Student: The target is UPF0102 protein ARMA_2706, from Chloroflexota: MRRAHLAEIGERLACDHLRAHGYDILARNWRCRQGELDIVARDADGYAFVEVKTRRGRTFGAPEEAFTPRKAARVRAAAHAWLAEHLGDQPVDWRIDLVAVELDARNVLKRITLYRFVEV

The starting binder is: MTERDRAANLAVHREFKAEAERRGWQLDPEPRFFTYDDGDERVRLNIIHPHRDANGYIARLVYGATVPADDADLLREKMRRAVRQYRRDAPRR

Predicted starting complex, target first:
Amino acid sequence: MRRAHLAEIGERLACDHLRAHGYDILARNWRCRQGELDIVARDADGYAFVEVKTRRGRTFGAPEEAFTPRKAARVRAAAHAWLAEHLGDQPVDWRIDLVAVELDARNVLKRITLYRFVEV
Amino acid sequence: MTERDRAANLAVHREFKAEAERRGWQLDPEPRFFTYDDGDERVRLNIIHPHRDANGYIARLVYGATVPADDADLLREKMRRAVRQYRRDAPRR
Repeated sequence: MRRAHLAEIGERLACDHLRAHGYDILARNWRCRQGELDIVARDADGYAFVEVKTRRGRTFGAPEEAFTPRKAARVRAAAHAWLAEHLGDQPVDWRIDLVAVELDARNVLKRITLYRFVEV
Repeated sequence: MTERDRAANLAVHREFKAEAERRGWQLDPEPRFFTYDDGDERVRLNIIHPHRDANGYIARLVYGATVPADDADLLREKMRRAVRQYRRDAPRR
């Protein structure tokens, strides 16, 4: 299976899961000079910039381990760009969340985990 | 990570494990320790709220904190924030 197809499956599952937890999806795959944002959403706690990590088959390591300090810095830069473009100087509460999607060999959902307020 | 740092992080974990037991929460049985390519070392504690989706797969909502492994005081501080967030969000019984 191609990486693009796997990522698409995981992102759709992540969006469904986020909506089930009260998130309003505002944007997907938003791009700027600083990078990409997988999902931009909002809930009762403010704006959430949600990264999606999709794994298939046997995967070692905790999903949050792959969200490294360097990756977090790039996501923050892209998040600031989104906020500036869409909200200007408005002070808003915002955070980074992570959704880990674990699929079996047949691409059937095994486990989905929403990590709120990922602080790296 | 020094043995002192490890011991301090384990002590924080025990503190929150005791609270989790009193409140009926699920906390990871051990802290998660990470080492990155640049030598950065981190520790994370997770509060796990499991539930089943209508389709029967495992769904989890996780609250926690990840901090430098040499700063157990920060781990404690951030975990208290995570507990407040979890208590606010967790369904009332």

Tutor: All structures and binding outcomes here are computed predictions, not measurements.

Student: Suppose the binder gets arginine in place of Tyr57, valine in place of Ala59 and glutamine in place of Arg60. What happens?

Tutor: Predicted binding stays about level, so the starting design remains the parent. Val59 adds packing and Gln60 removes a positive charge near target Arg111, but position 57 loses target Ile112. The effects may cancel.

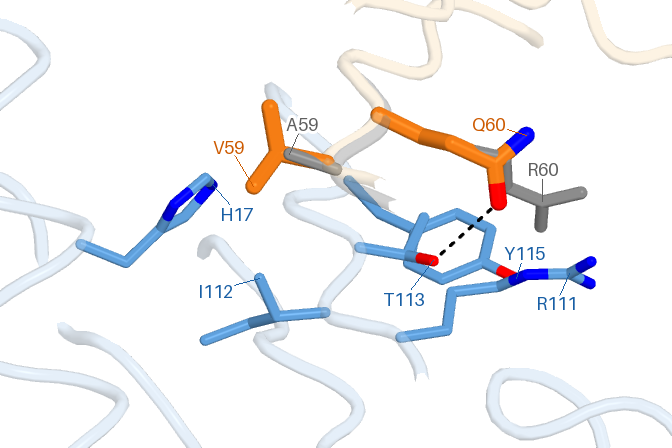
Gln60 and Val59 (orange) replace the old side chains (gray) near target His17, Arg111 and Ile112 (blue). Throughout, dashed lines are the polar contacts of just the one model drawn; the discussion ignores those that don't recur across predictions.

Student: Which way does binding move with leucine in place of Ala59 and tyrosine in place of Arg60?

Tutor: Upward, in the prediction, making this the parent. Leu59 reaches target His21, Ile112 and Thr113, while Tyr60 lies against target Arg111 without arginine's like charge. Either change could be responsible.

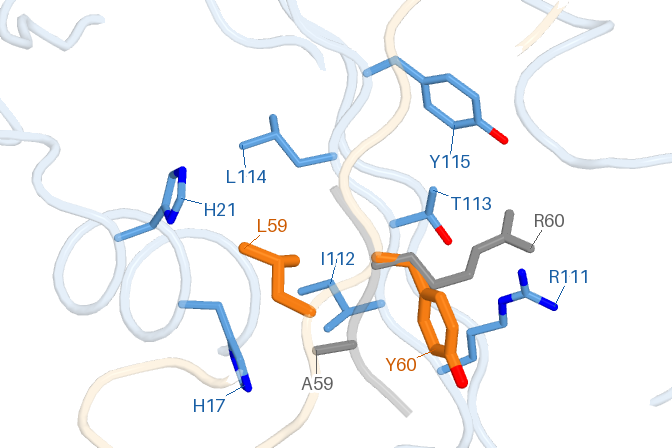
Changes to Tyr60 and Leu59, with target His21, Arg111 and Thr113.

Student: Do histidine in place of Leu59, tryptophan in place of Tyr63 and tyrosine in place of Thr66 reduce affinity?

Tutor: Yes, predicted affinity falls sharply, with no reliable placement of the binder. Disturbing Leu59 against target Ile112, or Tyr63 against target Arg116, may contribute.

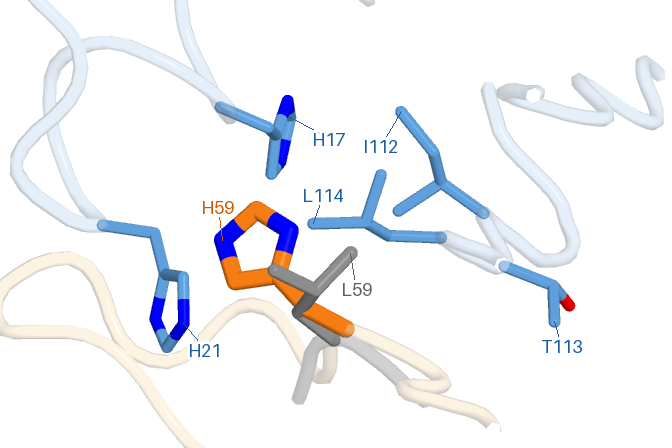
The His59 change, overlaid on the parent's pose, with target His21 and Ile112.

Student: What is expected of affinity with isoleucine in place of Asp38 and leucine in place of Arg88?

Tutor: A large predicted decrease, and an uncertain pose. The old residues form salt bridges with target Arg70 and Asp45, respectively, which hydrocarbon side chains cannot make.

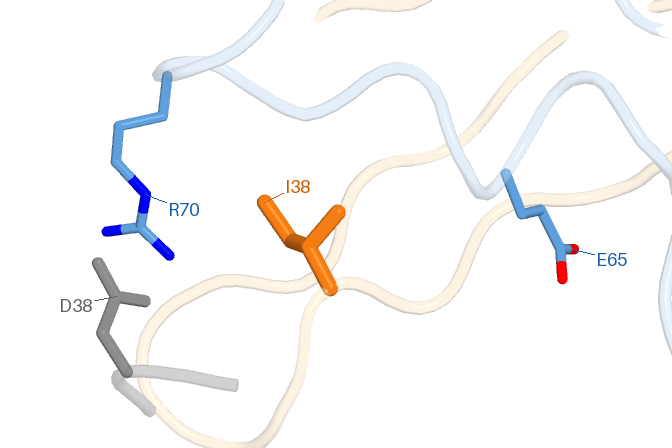
The Ile38 change, overlaid on the parent's pose, with target Glu65 and Arg70.

Student: What happens with leucine in place of Ala54 and arginine in place of Leu61?

Tutor: Modelled binding drops steeply, and no dependable complex emerges. Leu61 rests against target His21 and Leu114, a patch that may tolerate charge poorly, though Leu54 could also matter.

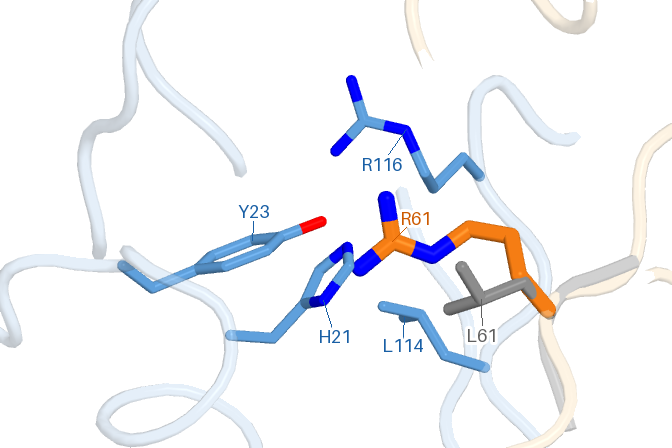
The Arg61 change, overlaid on the parent's pose, with target His21, Leu114 and Arg116.

Student: Where does binding go with glutamine in place of Tyr57, arginine in place of Tyr63 and methionine in place of Gln85?

Tutor: Far downward, as computed, with the geometry unresolved. The parent's two tyrosines cover target His17, Leu109 and Arg116, so losing their rings is a plausible cause.

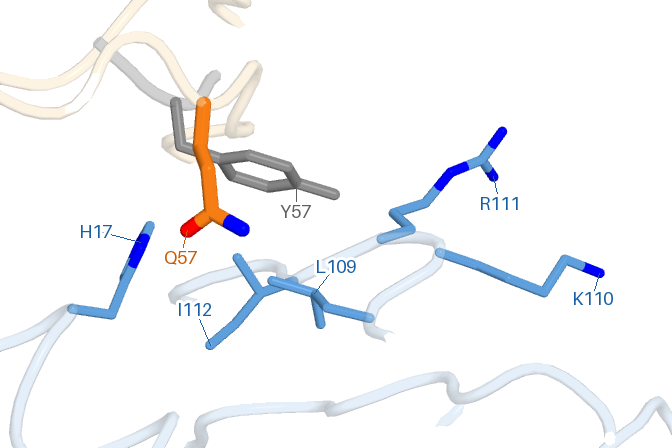
The Gln57 change, with target His17 and Leu109.

Student: Does arginine in place of Gln85 reduce affinity?

Tutor: No, predicted affinity rises greatly, and this becomes the parent. Arg85 keeps the contact with target Phe117 and adds a salt bridge to target Glu119, so its length and charge probably suit this spot. Binder Tyr63 also gains a hydrogen bond to target Arg116.

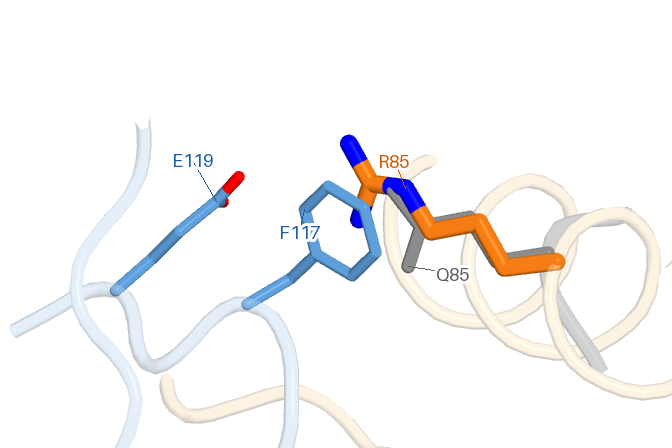
The Arg85 change, with target Phe117 and Glu119.

Student: What is the expected effect of arginine in place of Tyr60?

Tutor: A large decrease in predicted affinity. Backbone hydrogen bonds to target Ile112 and Leu114 persist, but positive charge returns beside target Arg111. This reversal isolates tyrosine's value, suggesting that a neutral ring packs there without repulsion.

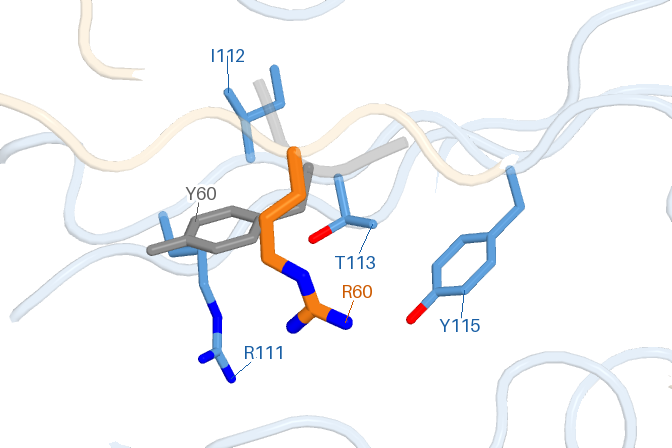
The Arg60 change, with target Arg111 and Thr113.

Student: What follows from isoleucine in place of Tyr36, tyrosine in place of Arg42 and valine in place of Tyr60?

Tutor: Computed binding weakens greatly. Ile36 keeps target Pro69 but loses target Thr68, Tyr42 makes no lasting contact, and Val60 retains its partners. Lost aromatic surface at 36 or 60 may be the cost.

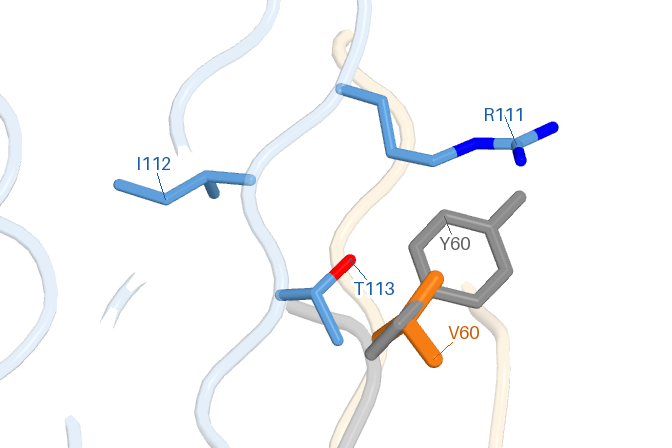
The Val60 change, with target Arg111, Ile112 and Thr113.

Student: Which way does binding move with phenylalanine in place of Leu59, valine in place of Arg88 and glutamine in place of Arg92?

Tutor: Downward, by prediction. Phe59 adds contact with target His17, but Val88 gives up the salt bridge to target Asp45, which may matter more. Position 92 has no stable partner either way.

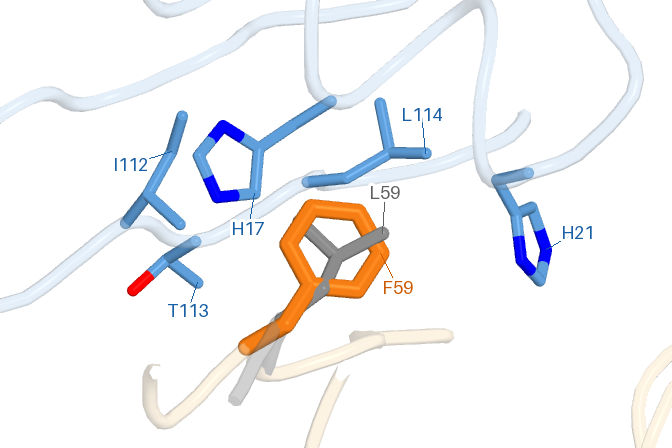
The Phe59 change, with target His17, His21 and Leu114.

Student: Do glutamate in place of Asp37, proline in place of Ile58 and alanine in place of Leu59 lower affinity?

Tutor: No, modelled affinity increases, and this design becomes the parent. The longer Glu37 forms a salt bridge with target Arg70, and Pro58 makes a backbone hydrogen bond with target Ile112. These gains may outweigh reduced packing at 59 and the loss of Arg85's salt bridge.

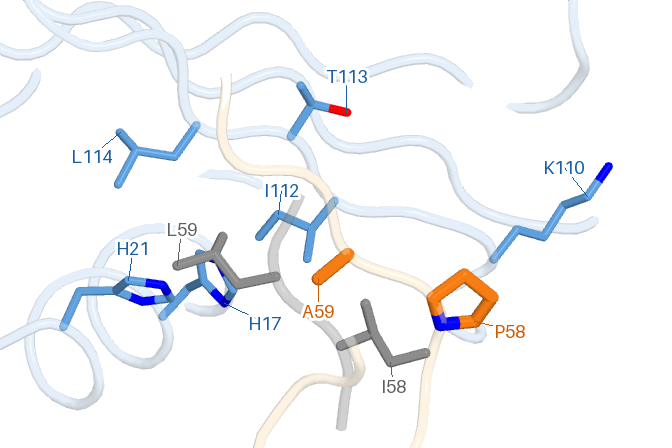
Changes to Ala59 and Pro58, with target His17, His21 and Ile112.

Student: What should I expect from lysine in place of Tyr36 and glycine in place of Asp40?

Tutor: A large loss of predicted affinity, with a shifted pose. Tyr36 lies against target Glu65, Thr68 and Pro69, whereas Lys36 only grazes target Glu119 and Val120. Salt bridges to target Glu64 and Arg70 also disappear, so the ring may help position this strand.

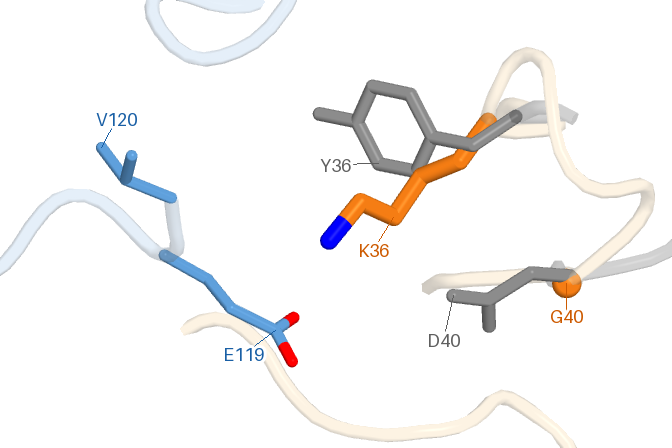
Changes to Lys36 and Gly40, with the parent overlaid on the new pose, near target Glu119 and Val120.

Student: What happens with phenylalanine in place of Leu61?

Tutor: Predicted binding decreases sharply. Phe61 keeps target Leu114 but trades target Arg116 for His21, and binder Glu37 loses its salt bridge. Both side chains are hydrophobic, so shape seems important here.

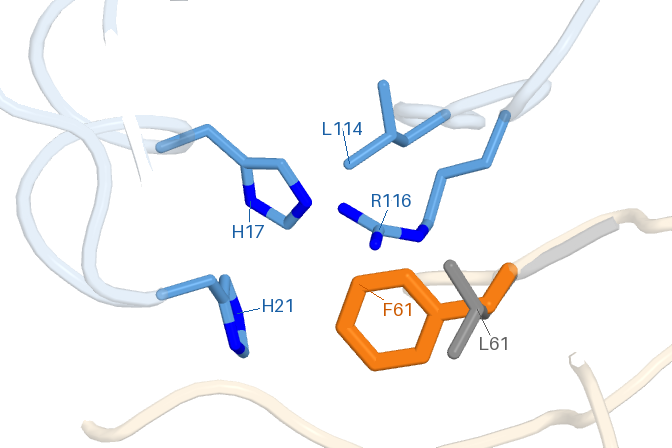
The Phe61 change, with target His21, Leu114 and Arg116.

Student: Where does binding go with methionine in place of Arg42 and tryptophan in place of Gly64?

Tutor: Downward, as modelled. Met42 makes no steady contact, while Trp64 reaches target Glu64, Tyr115 and Val118. Binder Phe34 and Tyr36 both lose target Glu65, however, so the added bulk may unsettle existing packing.

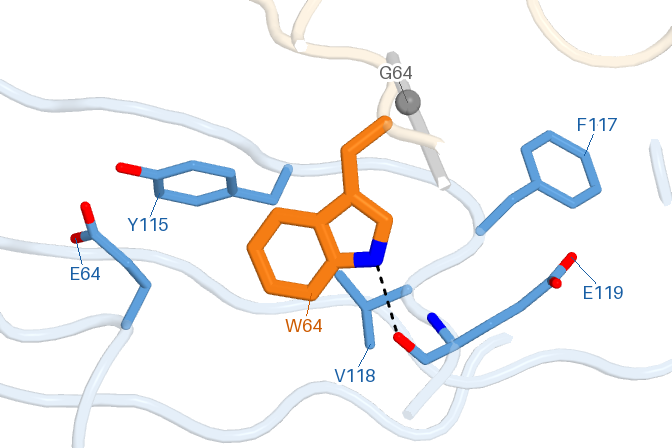
The Trp64 change, with target Glu64, Tyr115 and Val118.

Student: Do arginine in place of Tyr36, glutamine in place of Leu61 and serine in place of Asp89 reduce affinity?

Tutor: Yes, computed affinity drops greatly. Arg36 loses tyrosine's packing, Gln61 puts a polar group by target Leu114, and Ser89 forfeits the salt bridge to target Arg116. Gln61's new hydrogen bond to target His21 apparently cannot compensate.

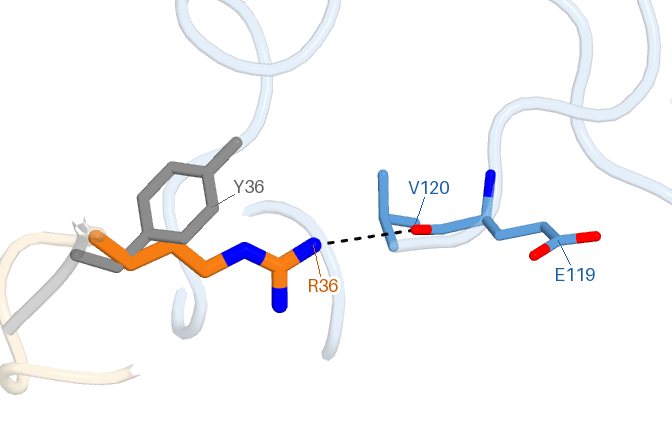
The Arg36 change, with the parent overlaid on the new pose, near target Glu119 and Val120.

Student: What is expected with glutamine in place of Phe34, valine in place of Pro58 and alanine in place of Val62?

Tutor: Much weaker predicted binding. Positions 58 and 62 keep their backbone bonds, but Gln34 loses the ring's packing against target Glu64 and Glu65. That suggests a role for Phe34 without isolating it.

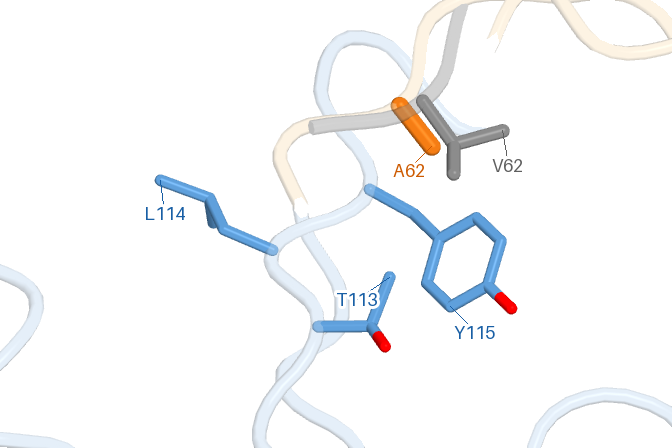
The Ala62 change, with target Leu114 and Tyr115.

Student: What happens with arginine in place of Asp53, glutamine in place of Tyr60 and methionine in place of Val62?

Tutor: Modelled binding decreases. Arg53 only brushes the target, and Met62 adds target Thr113, but Gln60 loses target Arg111. Binder Tyr63 and Asp89 also lose their polar bonds to target Arg116, which may contribute.

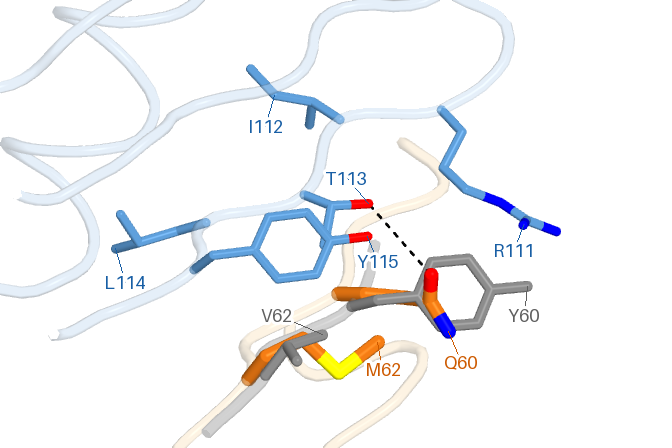
Changes to Gln60 and Met62, with target Arg111, Thr113 and Tyr115.

Student: Which design ranks best overall?

Tutor: The one carrying Glu37, Pro58, Tyr60 and Arg85, predicted to bind far better than the start: MTERDRAANLAVHREFKAEAERRGWQLDPEPRFFTYEDGDERVRLNIIHPHRDANGYPAYLVYGATVPADDADLLREKMRRAVRRYRRDAPRR

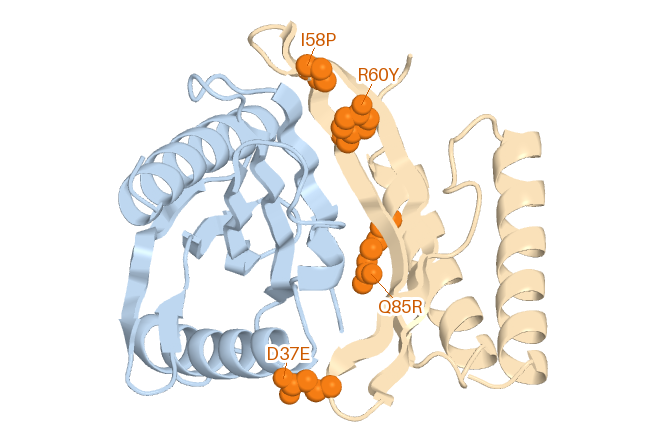
The final complex, with the target pale blue, the binder pale orange and side chains differing from the start as orange spheres.

Student: So what does this target want from a binder?

Tutor: The predictions favor a strand whose backbone at 58, 60 and 62 pairs with target Ile112, Leu114 and Arg116. Single changes give the clearest side-chain preferences: tyrosine at 60 against target Arg111, leucine at 61 against target Leu114, and arginine on the helix at 85, beside target Phe117.

Grouped changes suggest, less firmly, keeping aromatic rings at 34 and 36 around target Glu65, and at 57 and 63 against target Leu109 and Arg116. They also favor Glu37, Arg88 and Asp89 opposite target Arg70, Asp45 and Arg116, respectively.

The predictions disfavor positive charge at 60 and phenylalanine at 61, and probably positive charge at 36, polar residues at 61 and bulk at 64. Extra contacts seem to offer little when they come at the cost of existing packing or salt bridges.